Designing a Minibinder for ClgR

This site on ClgR, a transcriptional regulator from Bacillota, poses a problem of mixed chemistry. Nonpolar side chains lie among serines and charged residues, and a binder must cover the former without stripping the latter of water and leaving them unpaired.

The target sequence was: MDNLIILIGNNLSKIRKERGLSLDQVSSLTRVSKGMLSQIEKGQKTPSVTILWKIASGLKVSISELMKNNQSHIEIISLDKSELLIEDGGRYRSGSFLPFDADTKFEVLKMELEPGCVHRSNPHTKGVKEYVLVSTGCLEMEIEDAVYKVCSGEAIVFQGDIYHTYKNSGNELVNTFILIYYPS

The starting 78-residue minibinder was: MKLLVTVYQHGKRVTKILDGDVTAIKPDDSLKLIAEKGDRKIILAFKYENGKTTASGIEENGKKLLFHGFKFDVWFLQ

The two are predicted to dock like this:
């Protein structure tokens, strides 16, 4: 039975072993007893918020790192249509396809543009690189007063921390995947 | 106690510091971290469901919502 307590324990054990630390060494770093750490790693003890704080602080890890799913398996991904950003009268639709992952440092969006769509994007965070992969139709990208036509089977890469506009001037639905890479 | 919350979504990395007293509900099925300052109360919830952990947040006064999913990086600050 998988639950959050077991997940926390597995993540703690993984972090400790990856760093080559004994339970005694983690006990010293966190000021949590060796017995308590052992029970938490085995999923036998529910840590209090104080214990979580000591573990996270002592090991210098985020709460998110203690809570993340560390089982990387084969997974089939589908767009969650319940959380779409819809603009331009319904002609622009985008949604998270692969959420940001701190290990890979990227997220993937799915973006769909109906004919006639114009969607201006504000600059992304400084240093972000954007890759737009076009699966159907022809996308027009306006970047720094230049227009680039990117059609099915093609991609465009650019620095995402500048203004850029997505356009569909054609008669066909434009389907894309957008990879957004956060460098640091 | 402070929490540093970084949200990554749609090309934006936004970091916010939640200042106040932090308490938690036991993490049997989910972990809720509650940060209070004055009459503001923000709830961060980590929930394990269908083999995945999700994180979400809500301000109790209802004025804004944090995004859902594992789009957060949350740190205890001293």
């Amino acid at each position: 039975m998988d639950n959050l307590i077991i997940l926390i324990g597995n993540n703690l054990s993984k972090i400790r072993k990856e760093r080559g630390l004994s339970l005694d060494q983690v006990s010293s770093l966190t000021r949590v007893s060796k017995g308590m750490l052992s029970q938490i790693e085995k999923g036998q003890k529910t840590p209090s918020v104080t214990i979580l704080w000591k573990i996270a602080s002592g090991l210098k890890v985020s709460i998110s790192e203690l809570m993340k799913n560390n089982q990387s398996h084969i997974e089939i991904i589908s767009l969650d249509k319940s959380e779409l950003l819809i603009e331009d009268g319904g002609r622009y639709r985008s949604g998270s396809f692969l959420p940001f992952d701190a290990d890979t440092k990227f997220e993937v969006l799915k973006m769909e543009l109906e004919p006639g769509c114009v969607h201006r994007s504000n600059p992304h965070t400084k240093g972000v690189k954007e890759y737009v992969l076009v699966s159907t139709g022809c996308l027009e990208m306006e970047i720094e007063d230049a227009v680039y036509k990117v059609c099915s089977g093609e991609a465009i890469v650019f620095q995402g921390d500048i203004y850029h506009t997505y356009k569909n001037s054609g008669n066909e639905l434009v389907n894309t995947f957008i990879l957004i890479y956060y460098p640091s | 106690m402070k929490l540093l919350v970084t949200v990554y979504q749609h090309g934006k990395r936004v970091t916010k510091i939640l200042d106040g007293d932090v308490t938690a509900i036991k993490p049997d099925d989910s972990l809720k971290l509650i940060a209070e300052k004055g009459d503001r109360k923000i709830i961060l919830a980590f929930k394990y469901e269908n083999g995945k952990t999700t994180a979400s947040g809500i301000e109790e006064n209802g004025k804004k919502l944090l995004f859902h999913g594992f789009k957060f990086d949350v740190w205890f600050l001293q």

None of these binders was made or assayed, and all structures and outcomes are predictions. Each step mutated the template, the best design up to that point, and was ranked against it. Mutations, always in the binder, were carried forward only where stated.

1. Lysine was put in place of Pro27 and asparagine in place of Asp29, loop residues that grazed target Ile5 and Leu4, respectively. The variant ranked about the same. Lys27 found no steady partner and Asn29 stayed marginal, although binder Lys26 now met target Thr46.

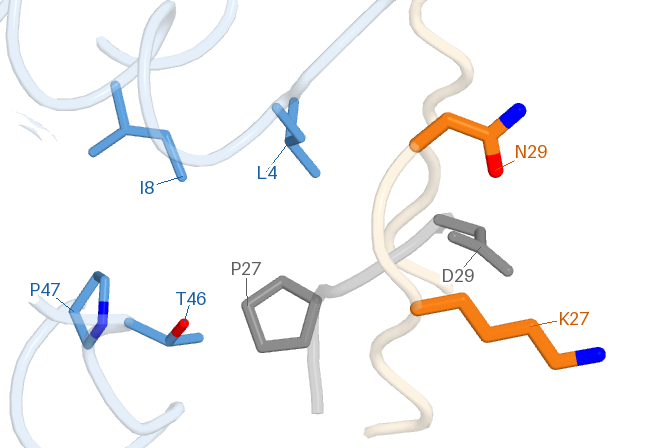
Lysine in place of Pro27 and asparagine in place of Asp29 (old gray, new orange), with target Leu4, Ile8, Thr46 and Pro47 (blue). Only one of the repeated predictions is pictured each time, with dashes for its possible hydrogen bonds; the text goes by what most predictions agree on, which may be fewer bonds.

2. Glutamate went in place of Tyr8, which rested on target Phe100 and Tyr182 from the first strand. The design ranked worse. Its pose was too uncertain to assign contacts, but a charged group probably suited this aromatic patch poorly.

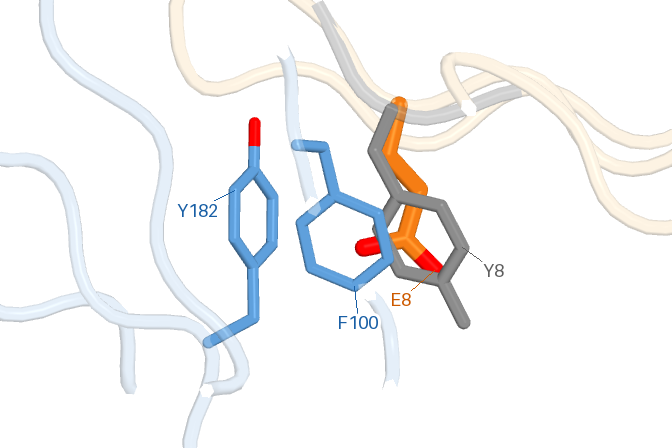
Glutamate in place of Tyr8, with target Phe100 and Tyr182.

3. This step combined phenylalanine in place of Lys26 with serine in place of Phe67, both in loops and without lasting target contacts. It ranked far better and became the template. Phe26 nestled among target Leu4, Ile5, Ile8, Thr46 and Pro47, while Ser67 had no steady partner. Covering that largely nonpolar patch was the likely benefit, though neither mutation was tried alone.

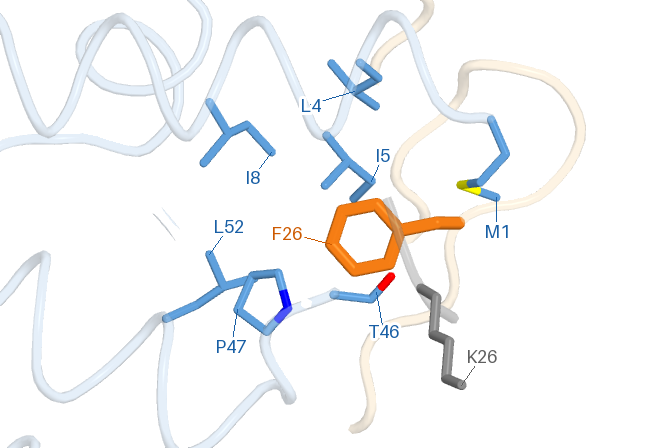
Phenylalanine in place of Lys26, the old binder overlaid on the new pose, with target Leu4, Ile5, Ile8, Thr46 and Pro47.

4. Arginine was tried in place of Trp75, a seventh-strand residue lying against target Val61 and Ser62. The ranking hardly moved. Arg75 kept target Ser62 and formed a salt bridge with Glu65, perhaps offsetting the lost ring.

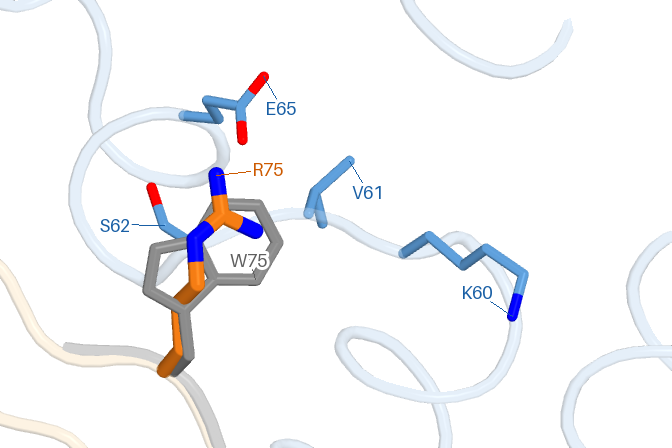
Arginine in place of Trp75, near target Val61, Ser62 and Glu65.

5. Threonine went in place of Lys52, a fifth-strand residue salt-bridged to target Glu75, and leucine in place of Asp73, which hydrogen-bonded from the seventh strand to target Ser62 and Ser64. The pair ranked far worse. Thr52 now touched target Asn69, and Leu73 target Ala102. Such packing apparently could not replace the polar pairings, though the cost of each mutation was not separated.

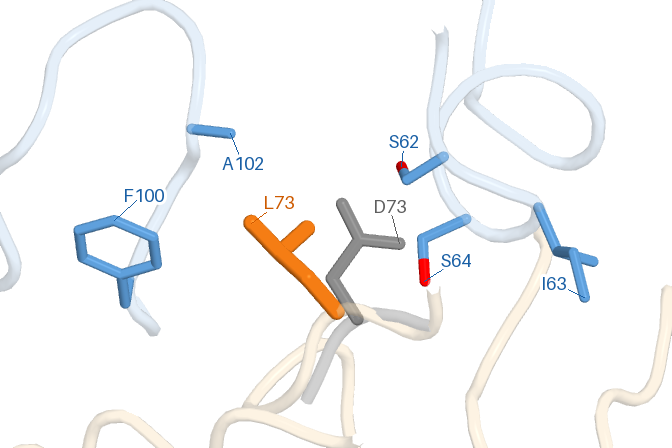
Leucine in place of Asp73, near target Ser62, Ser64 and Ala102.

6. Next came tryptophan in place of Phe46, which contacted target Ile63 and Met67 from the fourth strand, and glutamate in place of the terminal Gln78, which brushed target Trp53. The result ranked about level with the template. Trp46 kept the same partners and Glu78 settled against target Trp53, with no evident net benefit.

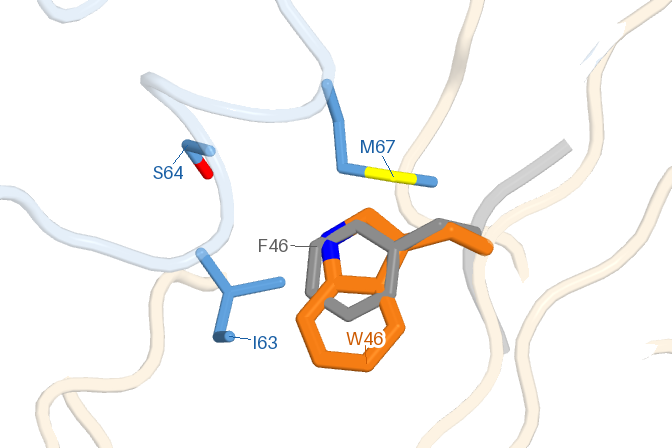
Tryptophan in place of Phe46, beside target Ile63, Ser64 and Met67.

7. Tyrosine was put in place of His68, a loop residue hydrogen-bonded to the side chain and backbone of target Glu83. The rank was essentially unchanged. Tyr68 leaned on target Leu85 instead, suggesting an even trade of polar for nonpolar contact.

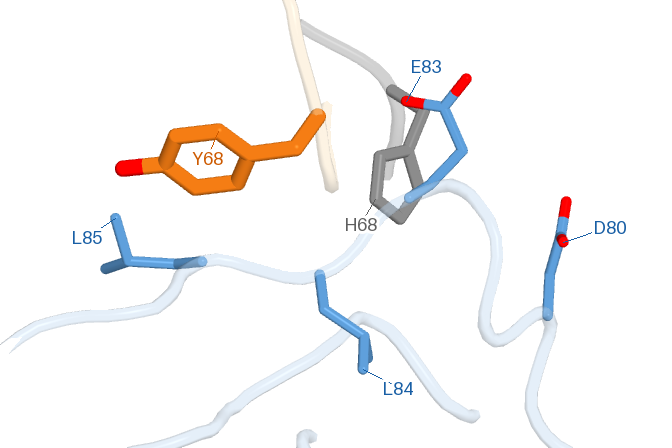
Tyrosine in place of His68, with target Glu83 and Leu85.

8. Leucine went in place of Ser30, a third-strand residue skimming target Leu4, and methionine in place of Tyr48, which covered target Asn3, Leu4 and Leu7 from the fourth strand. This variant ranked worse. Leu30 remained peripheral and Met48 lost target Leu4, so thinner coverage of that helix may have been responsible.

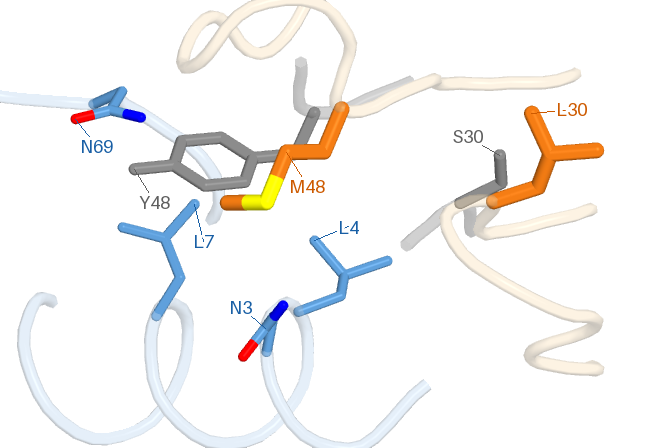
Leucine in place of Ser30 and methionine in place of Tyr48, with target Asn3, Leu4 and Leu7.

9. The sole mutation here was arginine in place of Asp73, the partner of target Ser62 and Ser64. It ranked far worse. Like leucine before it, Arg73 left the serines for target Ala102. The pocket probably favored a short carboxylate able to accept hydrogen bonds from hydroxyls and backbone, which neither replacement supplied.

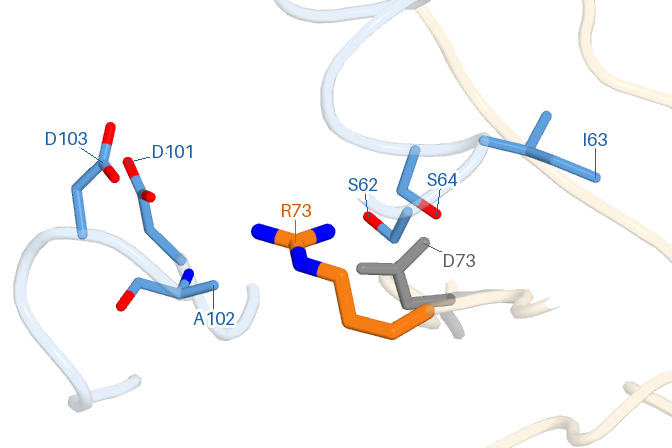
Arginine in place of Asp73, near target Ser62, Ser64 and Ala102.

10. Phenylalanine was tried in place of Trp75, which lay on target Val61 and Ser62. Variant and template ranked alike. Phe75 preserved those contacts, and the backbone of binder Leu77 gained a hydrogen bond to target Trp53. As in step 4, the large indole seemed dispensable.

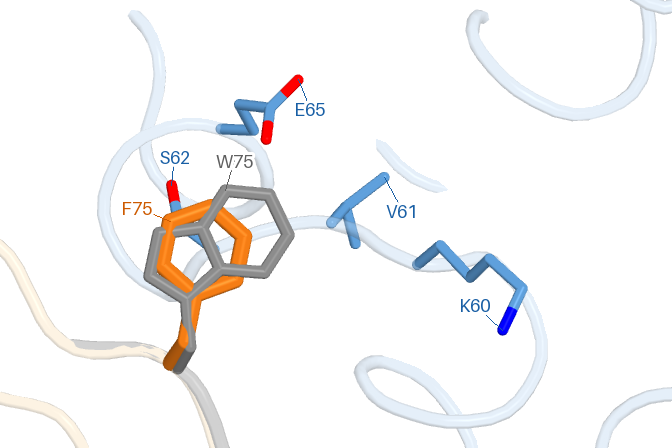
Phenylalanine in place of Trp75, beside target Lys60, Val61 and Ser62.

11. Glutamine went in place of Asp28, a loop residue with no persistent target contact. The design ranked better and was adopted as the template. Gln28 only grazed target Asp2, so contacts explained little. Removing a negative charge near that aspartate may have eased repulsion.

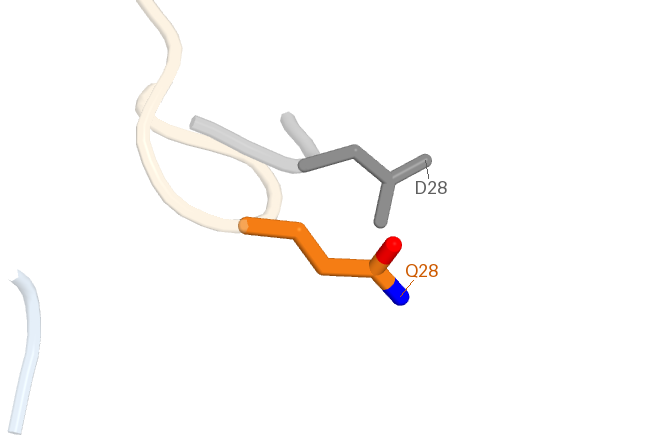
Glutamine in place of Asp28, with no target residue near enough to draw.

12. Phenylalanine was put in place of Gly11, whose loop backbone hydrogen-bonded to target Glu107, Thr125 and Tyr182. This ranked worse. The ring reached target Leu109, His124, Ile178 and Ile180, and the backbone still paired with Thr125, but its bonds to Glu107 and Tyr182 disappeared. Binder His10 also lost target Glu107. Making room for the ring presumably displaced the loop.

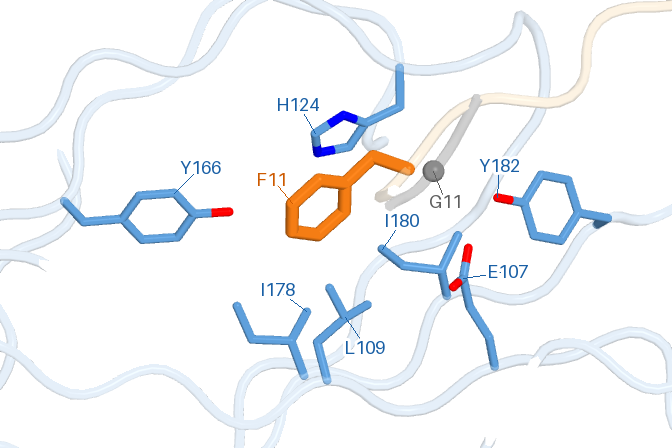
Phenylalanine in place of Gly11, among target Glu107, Leu109, His124 and Tyr182.

13. Tyrosine went in place of Lys71, a seventh-strand residue salt-bridged to target Glu83. The variant ranked better, giving a new template. Tyr71 gave up the bridge, packed against target Phe100 and Ala102, and hydrogen-bonded to Ser64. A ring tipped with a hydroxyl plausibly suited this mixed surface more than a flexible, charged chain.

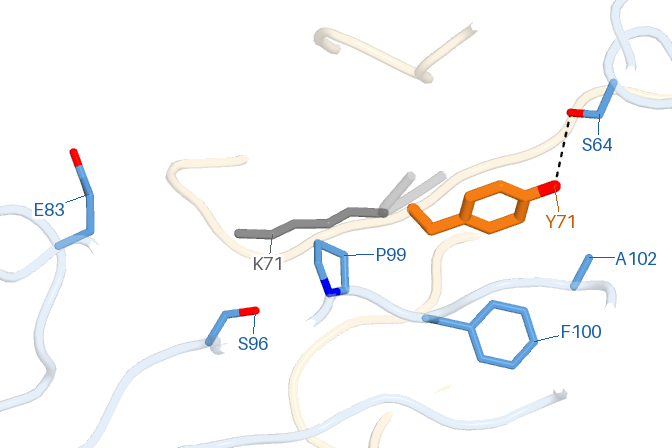
Tyrosine in place of Lys71, with target Ser64, Glu83, Phe100 and Ala102.

14. This step joined glutamate in place of Thr23, a second-strand residue just reaching target Val49, with tryptophan in place of Phe46, still against target Ile63 and Met67. Together they ranked better, and both entered the template. Each kept its predecessor's contacts, while the backbone of binder Phe72 gained a hydrogen bond to target Ser64. A subtle change in seating may have helped, but tryptophan had brought no evident gain in step 6, and neither mutation could be credited alone.

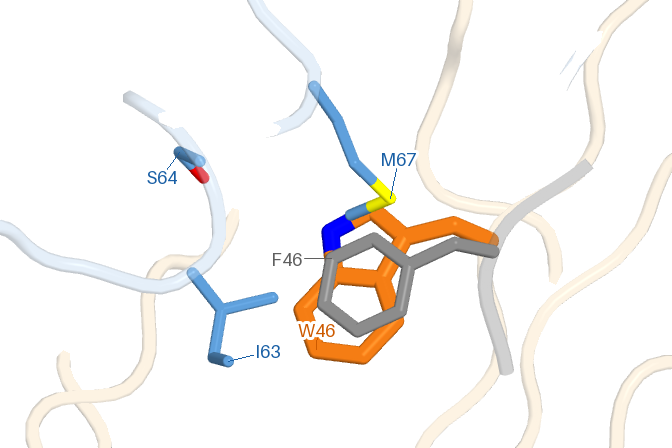
Tryptophan in place of Phe46, with target Ile63, Ser64 and Met67.

15. Isoleucine went in place of Leu33, which lightly touched target Val49 and Ile63 from the third strand, and phenylalanine in place of Trp46, on target Ile63 and Met67. The combination ranked worse. Ile33 packed against target Ile63 and Phe46 retained its partners, but binder Val22 lost target Val49 and binder Phe72 its bond to target Ser64. This fitted a role for the larger ring in seating the binder, although the β-branched isoleucine could equally have been at fault.

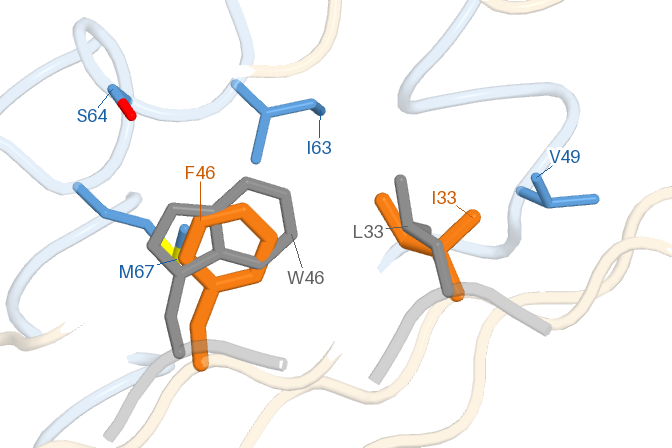
Isoleucine in place of Leu33 and phenylalanine in place of Trp46, with target Val49, Ile63 and Met67.

16. Histidine was put in place of Asp73, bonded to target Ser62 and Ser64, and tryptophan in place of Phe76, which sat farther along the strand among target Val49, Leu52, Trp53, Ala56 and Ile63. The design ranked far worse. Trp76 kept the same neighbors and His73 still bonded to target Ser62, but neither His73 nor binder Tyr71 bonded to target Ser64. Losing the carboxylate was again a likely cause, though crowding by tryptophan could not be excluded.

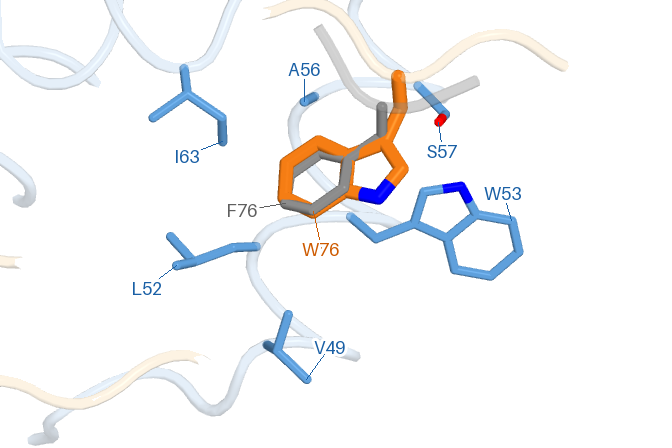
Tryptophan in place of Phe76, among target Val49, Leu52, Trp53, Ala56 and Ile63.

17. Leucine went in place of Tyr48, on target Asn3, Leu4 and Leu7, and alanine in place of Gly51, a loop residue brushing target Asn69. Little changed in the ranking. Leu48 held target Asn3 and Leu4, and the Ala51 backbone bonded to target Asn69. Beside step 8, this hinted that covering target Leu4 mattered more than having a ring, although both steps included another mutation.

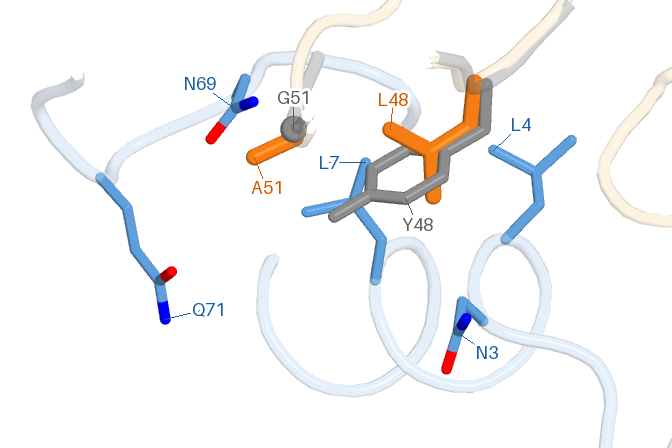
Leucine in place of Tyr48 and alanine in place of Gly51, with target Asn3, Leu4, Leu7 and Asn69.

18. Methionine was tried in place of His10, a loop residue that touched target Leu109 and bonded through its backbone to Glu107. It ranked about the same. Met10 kept those contacts and added target Gly95 and Ser96, while binder Phe72 lost its bond to target Ser64. The position's reliance on its backbone may explain the tolerance.

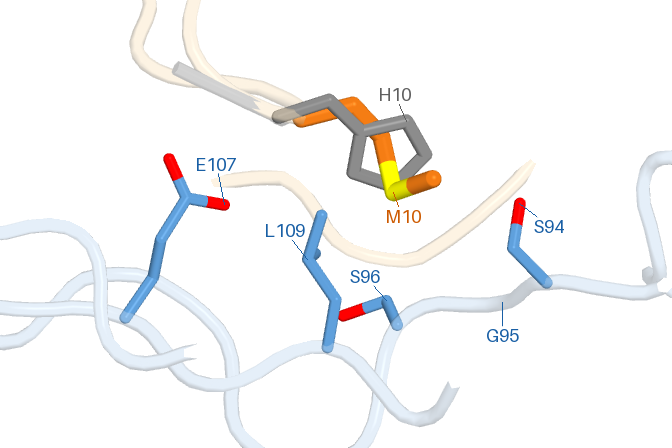
Methionine in place of His10, near target Gly95, Ser96, Glu107 and Leu109.

The best design overall was the template from step 14, which carried Glu23, Phe26, Gln28, Trp46, Ser67 and Tyr71. It ranked far better than the start, and its interface was predicted with confidence.

Its sequence was: MKLLVTVYQHGKRVTKILDGDVEAIFPQDSLKLIAEKGDRKIILAWKYENGKTTASGIEENGKKLLSHGFYFDVWFLQ

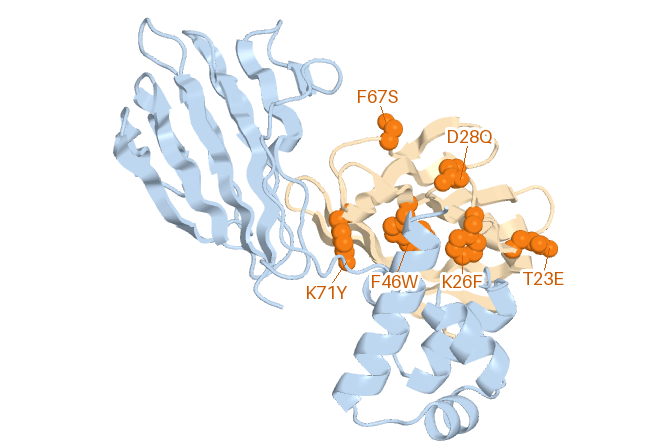
The final complex, with the target pale blue, the binder pale orange and side chains that differ from the start as orange spheres.

The predictions favored nonpolar side chains over the target's helices. In the best design, binder Phe26 covered target Ile5, Ile8 and the nearby Pro47, binder Trp46 covered target Ile63 and Met67, and binder Phe76 lay in the patch around target Trp53. Binder Tyr48 rested on target Leu4, while the aromatic rings of binder Tyr8 and Tyr71 met target Phe100.

The favored polar features of the binder were aspartate at 73, facing target Ser62 and Ser64, glycine at 11, whose backbone reached target Glu107, Thr125 and Tyr182, and neutral glutamine at 28. Binder positions 10, 68 and 75 tolerated the alternatives tried. For predicted binding, the changes to avoid were replacing Asp73, putting an acid at position 8 or 28, and adding bulk at position 11 at the expense of backbone hydrogen bonds.